The target is an HD domain-containing protein from Methanobacteriaceae. Its binding site spans several helices and neighboring loops, mixing many lysines and arginines with some acidic and hydrophobic side chains.

Target sequence: MSEVDKLIKNIYNKLECSKYIIDHSTTVYERTKDITPHYDNIDLDLIKAGAMLHDVGRTVTNDIKHAYLGADLLRQLNVDEKICKITERHIGAGISAKEAQKLRLPPRNYIPQTLEEKIVAHADNLVHGTEPVDLDFVINKWTKKGMATESIDRLIKLHNELIK

Starting minibinder, 77 residues: MLELTPKQKAILAEARKDPGLGFSRISDEEIERRYAAYLKVKGAEGEADSEAAFMDFLRFLIGDDPDDDEYEEALKQ

Co-folded model of the target and the binder:
């Protein structure tokens, strides 16, 4: 069992992650494989750890706070900060500073910056529950839920950046 | 019929100032309808007047939630 697999298993046990969190996160990791073959210079172990651990905050809450709360849980467990940032920055195509303020989130960077952060966040966008979905499904889902055109524009831009 | 409290209306008005959140495109009546569906799905109807529950609802609208499919079905009714 690889070092990354040992880390993931240890964190899942310590945080008592549900079967749903594990199954969803596994589908997100598998979804990253539709993106990663396009790139030569990415950290595949970081992507695996980031994808498998991105939703640990759902042990505390299911709303968008799970991003920063999950990152803080991982920091408390001394997980590599690169993984914690993937977790912190995974909601949609990022949450702007203005959006974060209006939603009463801590003043942090919630926009994916590195290629690995972008790949995990977007693979998560292309999963519904435990099933892979395409971009059109996600646009329709976000529209029906009431997401802004600006948020949908960021999603489309991220998709076009990553999937050529 | 669910109506937002003055404090919840103030929260909504503040959120509507940022068009990126999308709440400026949704009428007050539709927000109230969606909030009622959310409360039913979360089993939180007793918290309808809560500022915290309303803020949780706005966060729910922005992110993915395991209850999204049930919420969408509740909206159809």
């Amino acid at each position: 069992m690889s070092e990354v697999d040992k880390l993931i298993k240890n964190i899942y046990n310590k945080l008592e992650c549900s079967k749903y969190i594990i199954d969803h996160s596994t589908t997100v990791y598998e979804r990253t494989k539709d993106i990663t073959p396009h790139y030569d210079n990415i950290d595949l172990d970081l992507i695996k750890a980031g994808a498998m651990l991105h939703d640990v905050g759902r042990t505390v809450t299911n709303d968008i706070k799970h991003a920063y709360l999950g990152a803080d849980l991982l920091r408390q467990l001394n997980v590599d900060e690169k993984i914690c940032k993937i977790t912190e920055r995974h909601i949609g195509a990022g949450i702007s500073a203005k959006e974060a303020q209006k939603l009463r989130l801590p003043p942090r960077n919630y926009i994916p910056q590195t290629l690995e952060e972008k790949i995990v966040a977007h693979a998560d966008n292309l999963v519904h529950g435990t099933e892979p979905v395409d971009l059109d499904f996600v646009i329709n889902k976000w529209t029906k839920k009431g997401m802004a055109t600006e948020s949908i524009d960021r999603l489309i831009k991220l998709h076009n950046e990553l999937i050529k | 019929m669910l109506e937002l409290t003055p404090k919840q209306k103030a929260i909504l008005a503040e959120a509507r100032k940022d068009p990126g959140l999308g709440f400026s495109r949704i009428s007050d009546e539709e927000i109230e309808r969606r909030y009622a569906a959310y409360l039913k799905v979360k089993g939180a109807e007793g918290e309808a007047d809560s500022e915290a529950a309303f803020m949780d609802f706005l966060r729910f609208l922005i992110g993915d939630d395991p209850d999204d499919d049930e919420y969408e079905e509740a909206l159809k009714q």

All structures and outcomes here are computed predictions, with nothing measured at the bench. Each design is made from, and compared with, the best so far, called the parent.

We begin with D65R, at a binder loop aspartate that grazes target R58, N62, D63 and K145. The variant is predicted to associate far less readily than the parent. It has no reliable placement, possibly because the added positive charge faces mostly basic neighbors.

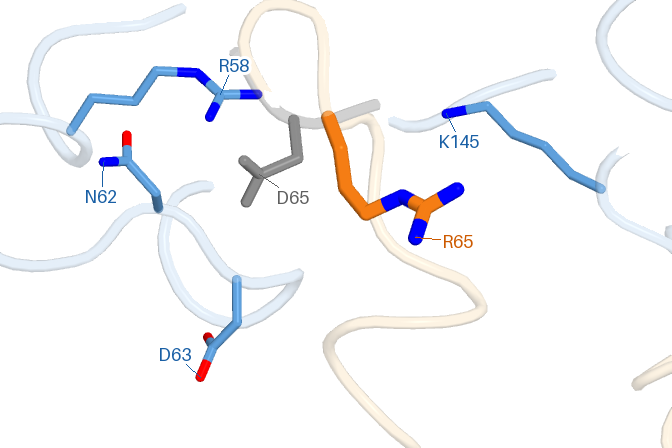
D65R, with the old side chain gray, the new one orange, and target R58, N62, D63 and K145 blue. Throughout, dashed lines are the polar contacts of just the one model drawn; the text counts only contacts that most of the models share.

G22T adds a side chain to a loop glycine that just reaches target A148. The computed verdict on binding is much worse. No convincing complex emerges; the loop may need glycine's backbone freedom or lack room for a branched residue.

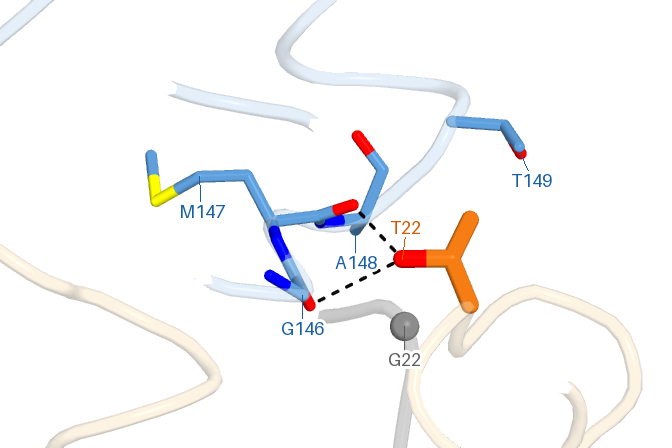
G22T beside target G146, M147, A148 and T149.

L61E+D69Q alters a helix 3 leucine brushing target K145 and M147, and a helix 4 aspartate hydrogen-bonded to target H128. For predicted binding, the pair is strongly detrimental. The binder's position becomes uncertain. Charging a hydrophobic position could disturb its fold, but this design cannot separate the changes.

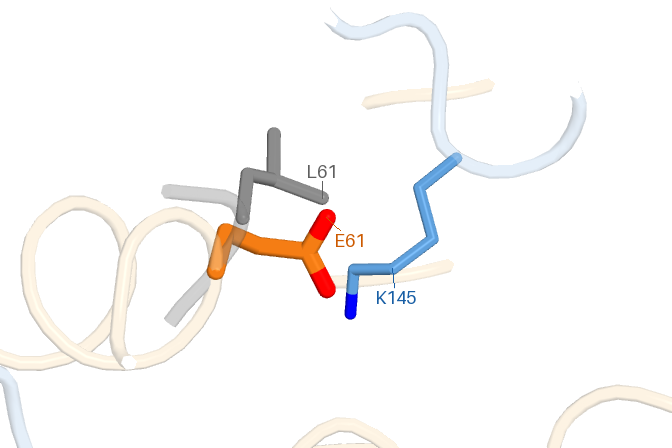
L61E near target K145.

F60Q+D68Q changes two residues lying against target K145: F60 also hydrogen-bonds to it through the backbone, and D68 forms a salt bridge. In the model, this seems to disfavor complex formation greatly. No dependable geometry results, plausibly because the lysine loses an aromatic surface and a countercharge together.

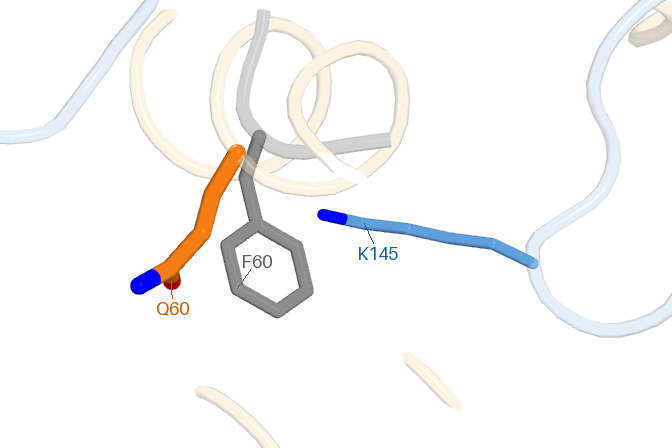
F60Q laid onto the parent's pose, with target K145.

L61M replaces the leucine that lightly meets target K145 and M147. It is a predicted improvement and becomes the parent. Methionine touches the same residues just as lightly, and binder R25 loses its hydrogen bond to target T149, so the contacts do not explain the gain.

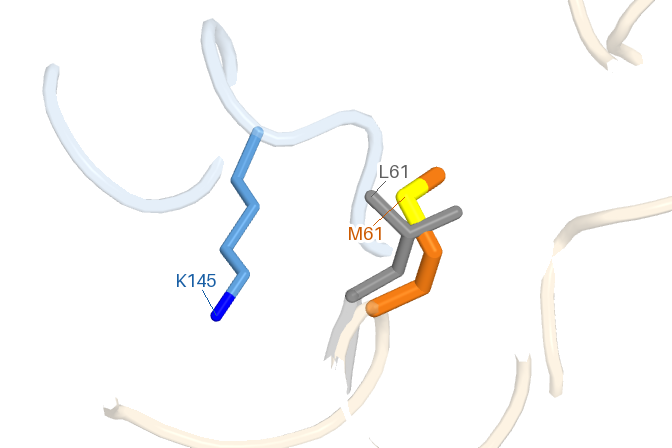
L61M next to target K145.

I62V+D69Q shortens a helix 3 isoleucine resting on target L103 and neutralizes the aspartate bonded to target H128. This variant is expected to associate more readily, and both changes carry forward. Valine still meets L103, while Q69 has no steady partner. Hydrogen bonds from binder R34 and D64 to target K144 and R58, respectively, disappear. None of this explains the gain or shows which change supplies it.

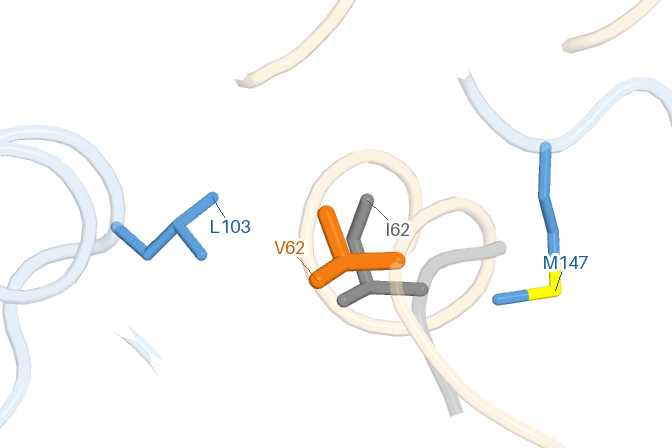
I62V with target L103 and M147.

D18K reverses the charge of a loop aspartate that lies against target E99 and hydrogen-bonds to its backbone, despite their like charges. Predicted binding worsens sharply. The binder finds no clear seat. Lysine might seem to suit E99, but target K98 and K102 are nearby and may repel it.

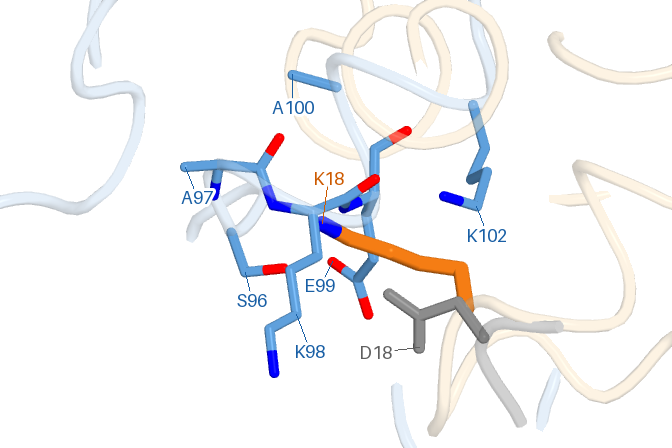
D18K laid onto the parent's pose, near target K98, E99 and K102.

D56I+R59V makes two helix 3 positions hydrophobic. Binder D56 forms a salt bridge with target K65, close to target D63; binder R59 leans on target I64 and K65 and hydrogen-bonds to the backbone of target L103. The pair is highly detrimental to modelled binding. Docking is unreliable, probably because short, branched side chains cannot replace those polar links, though either change could be responsible.

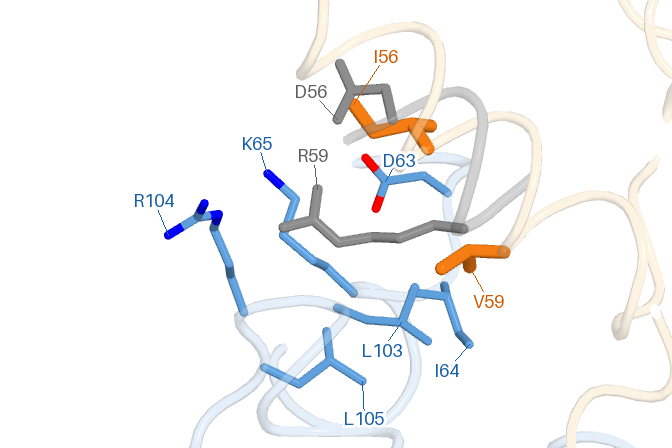
D56I+R59V facing target D63, I64, K65 and L103.

D18E lengthens the aspartate beside target E99 by one methylene. The prediction is that this strongly favors complex formation, and it becomes the parent. Glutamate now lies against target K98, E99 and K102. Elsewhere, binder R59 gains a salt bridge with target D63, and binder L21 loses contact with K102. Given the lysine result, I suspect that extra reach helps here when it comes with negative charge.

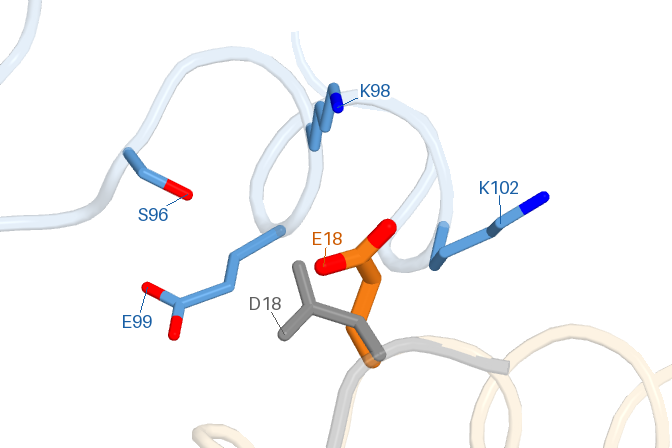
D18E among target S96, K98, E99 and K102.

L21N puts an amide in place of the loop leucine nestled against target E99 and L103. This is a large predicted regression from the parent. Asparagine only skims target E99, G146, M147 and A148, and binder D68 loses its packing against target K145. Binder G20, R34 and D64 gain hydrogen bonds, but these apparently cannot make up for the hydrophobic contact with L103.

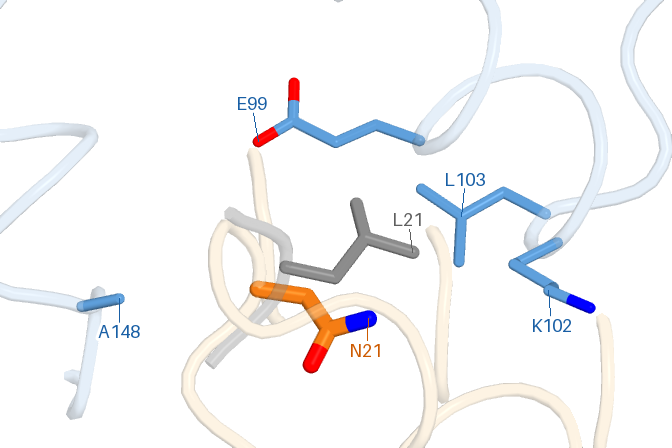
L21N with target E99, K102, L103 and A148.

E72W replaces a helix 4 glutamate that rests against target K144. The variant is predicted to associate much less readily. Its placement cannot be trusted; a bulky, neutral ring may suit this lysine-rich edge less well than an acid does.

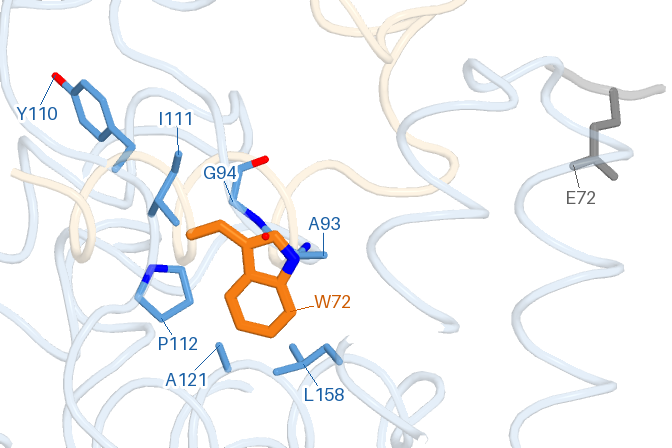
E72W laid onto the parent's pose, with target residues including A93, G94, Y110 and I111.

G20A adds a methyl to a loop glycine in glancing contact with target E99, A148, E150, S151 and R154. Computed binding holds about steady, so the parent stays. Alanine fits against E99 and E150, and binder D64 gains a hydrogen bond to target W142. Target K102 trades its contact with binder E18 for one with L21, so gains and losses may cancel.

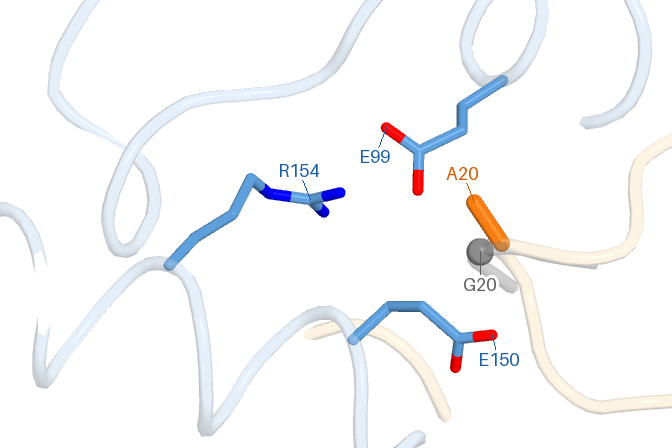
G20A beside target E99, E150 and R154.

A15D+M55D introduces two acids, at a helix 1 alanine that scarcely meets target K102 and a helix 3 methionine lying across target L103 and R104. For predicted binding, this is very detrimental. Yet D15 contacts K102 and makes a backbone hydrogen bond to it, D55 forms a salt bridge with R104, and binder E18 gains one with target K98. The losses probably matter more: position 55 leaves L103, binder I11 leaves R104, and binder E14 gives up its salt bridge with K102. Neither change can be blamed alone.

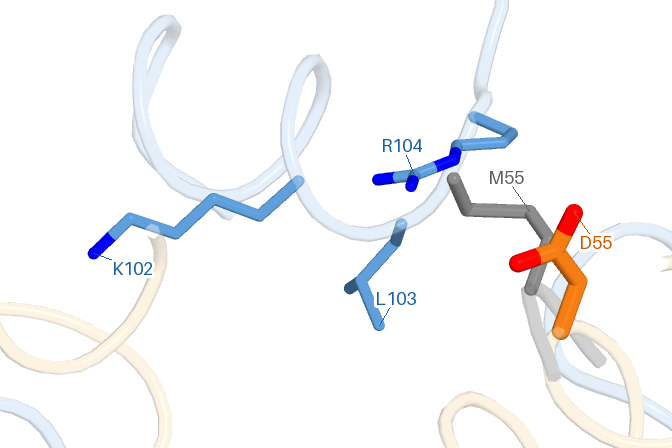
M55D near target K102, L103 and R104.

P19Y+G63Y places tyrosines in two loops, where the proline brushes target E150 and the glycine backbone hydrogen-bonds to target K145. Relative to the parent, this seems to disfavor the modelled complex severely. No well-defined arrangement remains. Proline and glycine often set a loop's shape, so either replacement could distort the binding surface.

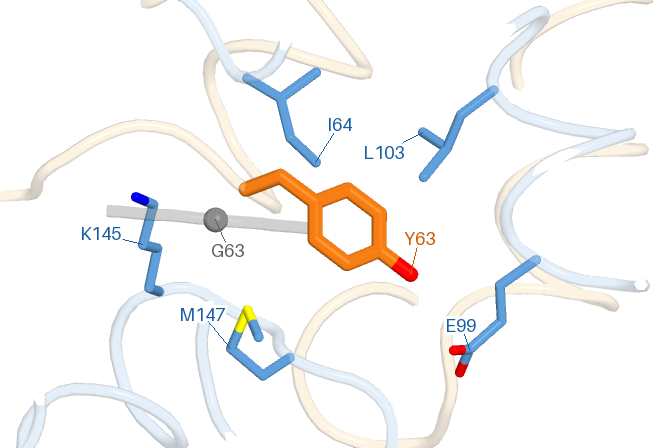
G63Y amid target I64, E99, L103, K145 and M147.

M61V shortens the methionine that grazes target K145, G146 and M147. It is a predicted regression from the parent. Valine retains only a faint touch on K145. Binder F60 loses its packing there, and binder R59 loses its salt bridge with target D63 and its packing against target L103, although new polar contacts appear elsewhere. Perhaps a long, flexible, nonpolar side chain at 61 seats helix 3 best.

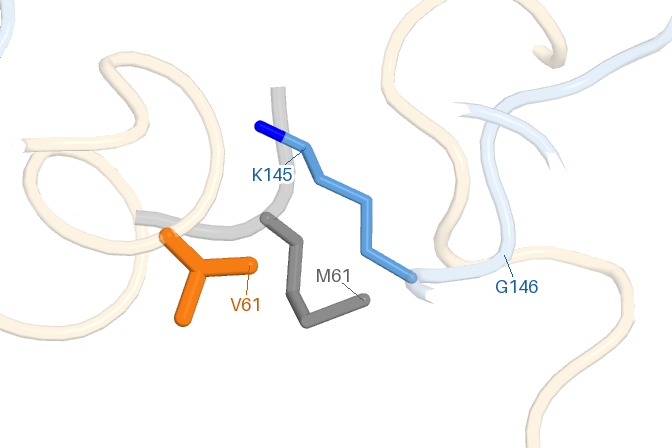
M61V next to target K145 and G146.

The best design overall is L61M+I62V+D69Q+D18E, which is predicted to bind far better than the start and has a confidently modelled interface.

Final sequence: MLELTPKQKAILAEARKEPGLGFSRISDEEIERRYAAYLKVKGAEGEADSEAAFMDFLRFMVGDDPDDQEYEEALKQ

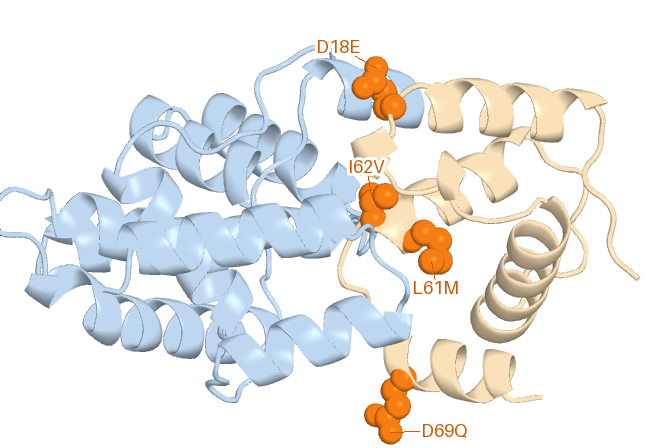
The final complex, with the target pale blue, the binder pale orange and the side chains changed from the start as orange spheres.

The predictions favor a binder that surrounds target L103 with hydrophobic side chains, here L21, M55 and V62, and offers acids to the lysines around the site. Binder E14 and E18 serve target K102 and K98, while binder D64, D68 and E72 meet target K141, K145 and K144, respectively. A long arginine at binder position 59 links target D63 to the L103 backbone, and the binder's aromatic F60 and the backbone of G63 help hold K145, though these residues are tested only in paired changes.

Single changes give the clearest preferences in the binder: glutamate at 18, leucine over asparagine at 21, methionine over leucine or valine at 61, and glycine over threonine at 22, with alanine tolerated at 20. The predictions argue against positive charge at 18 or 65 and tryptophan at 72, and, less directly, against bulky rings in the loops or trading hydrophobic contact with target L103 for another salt bridge.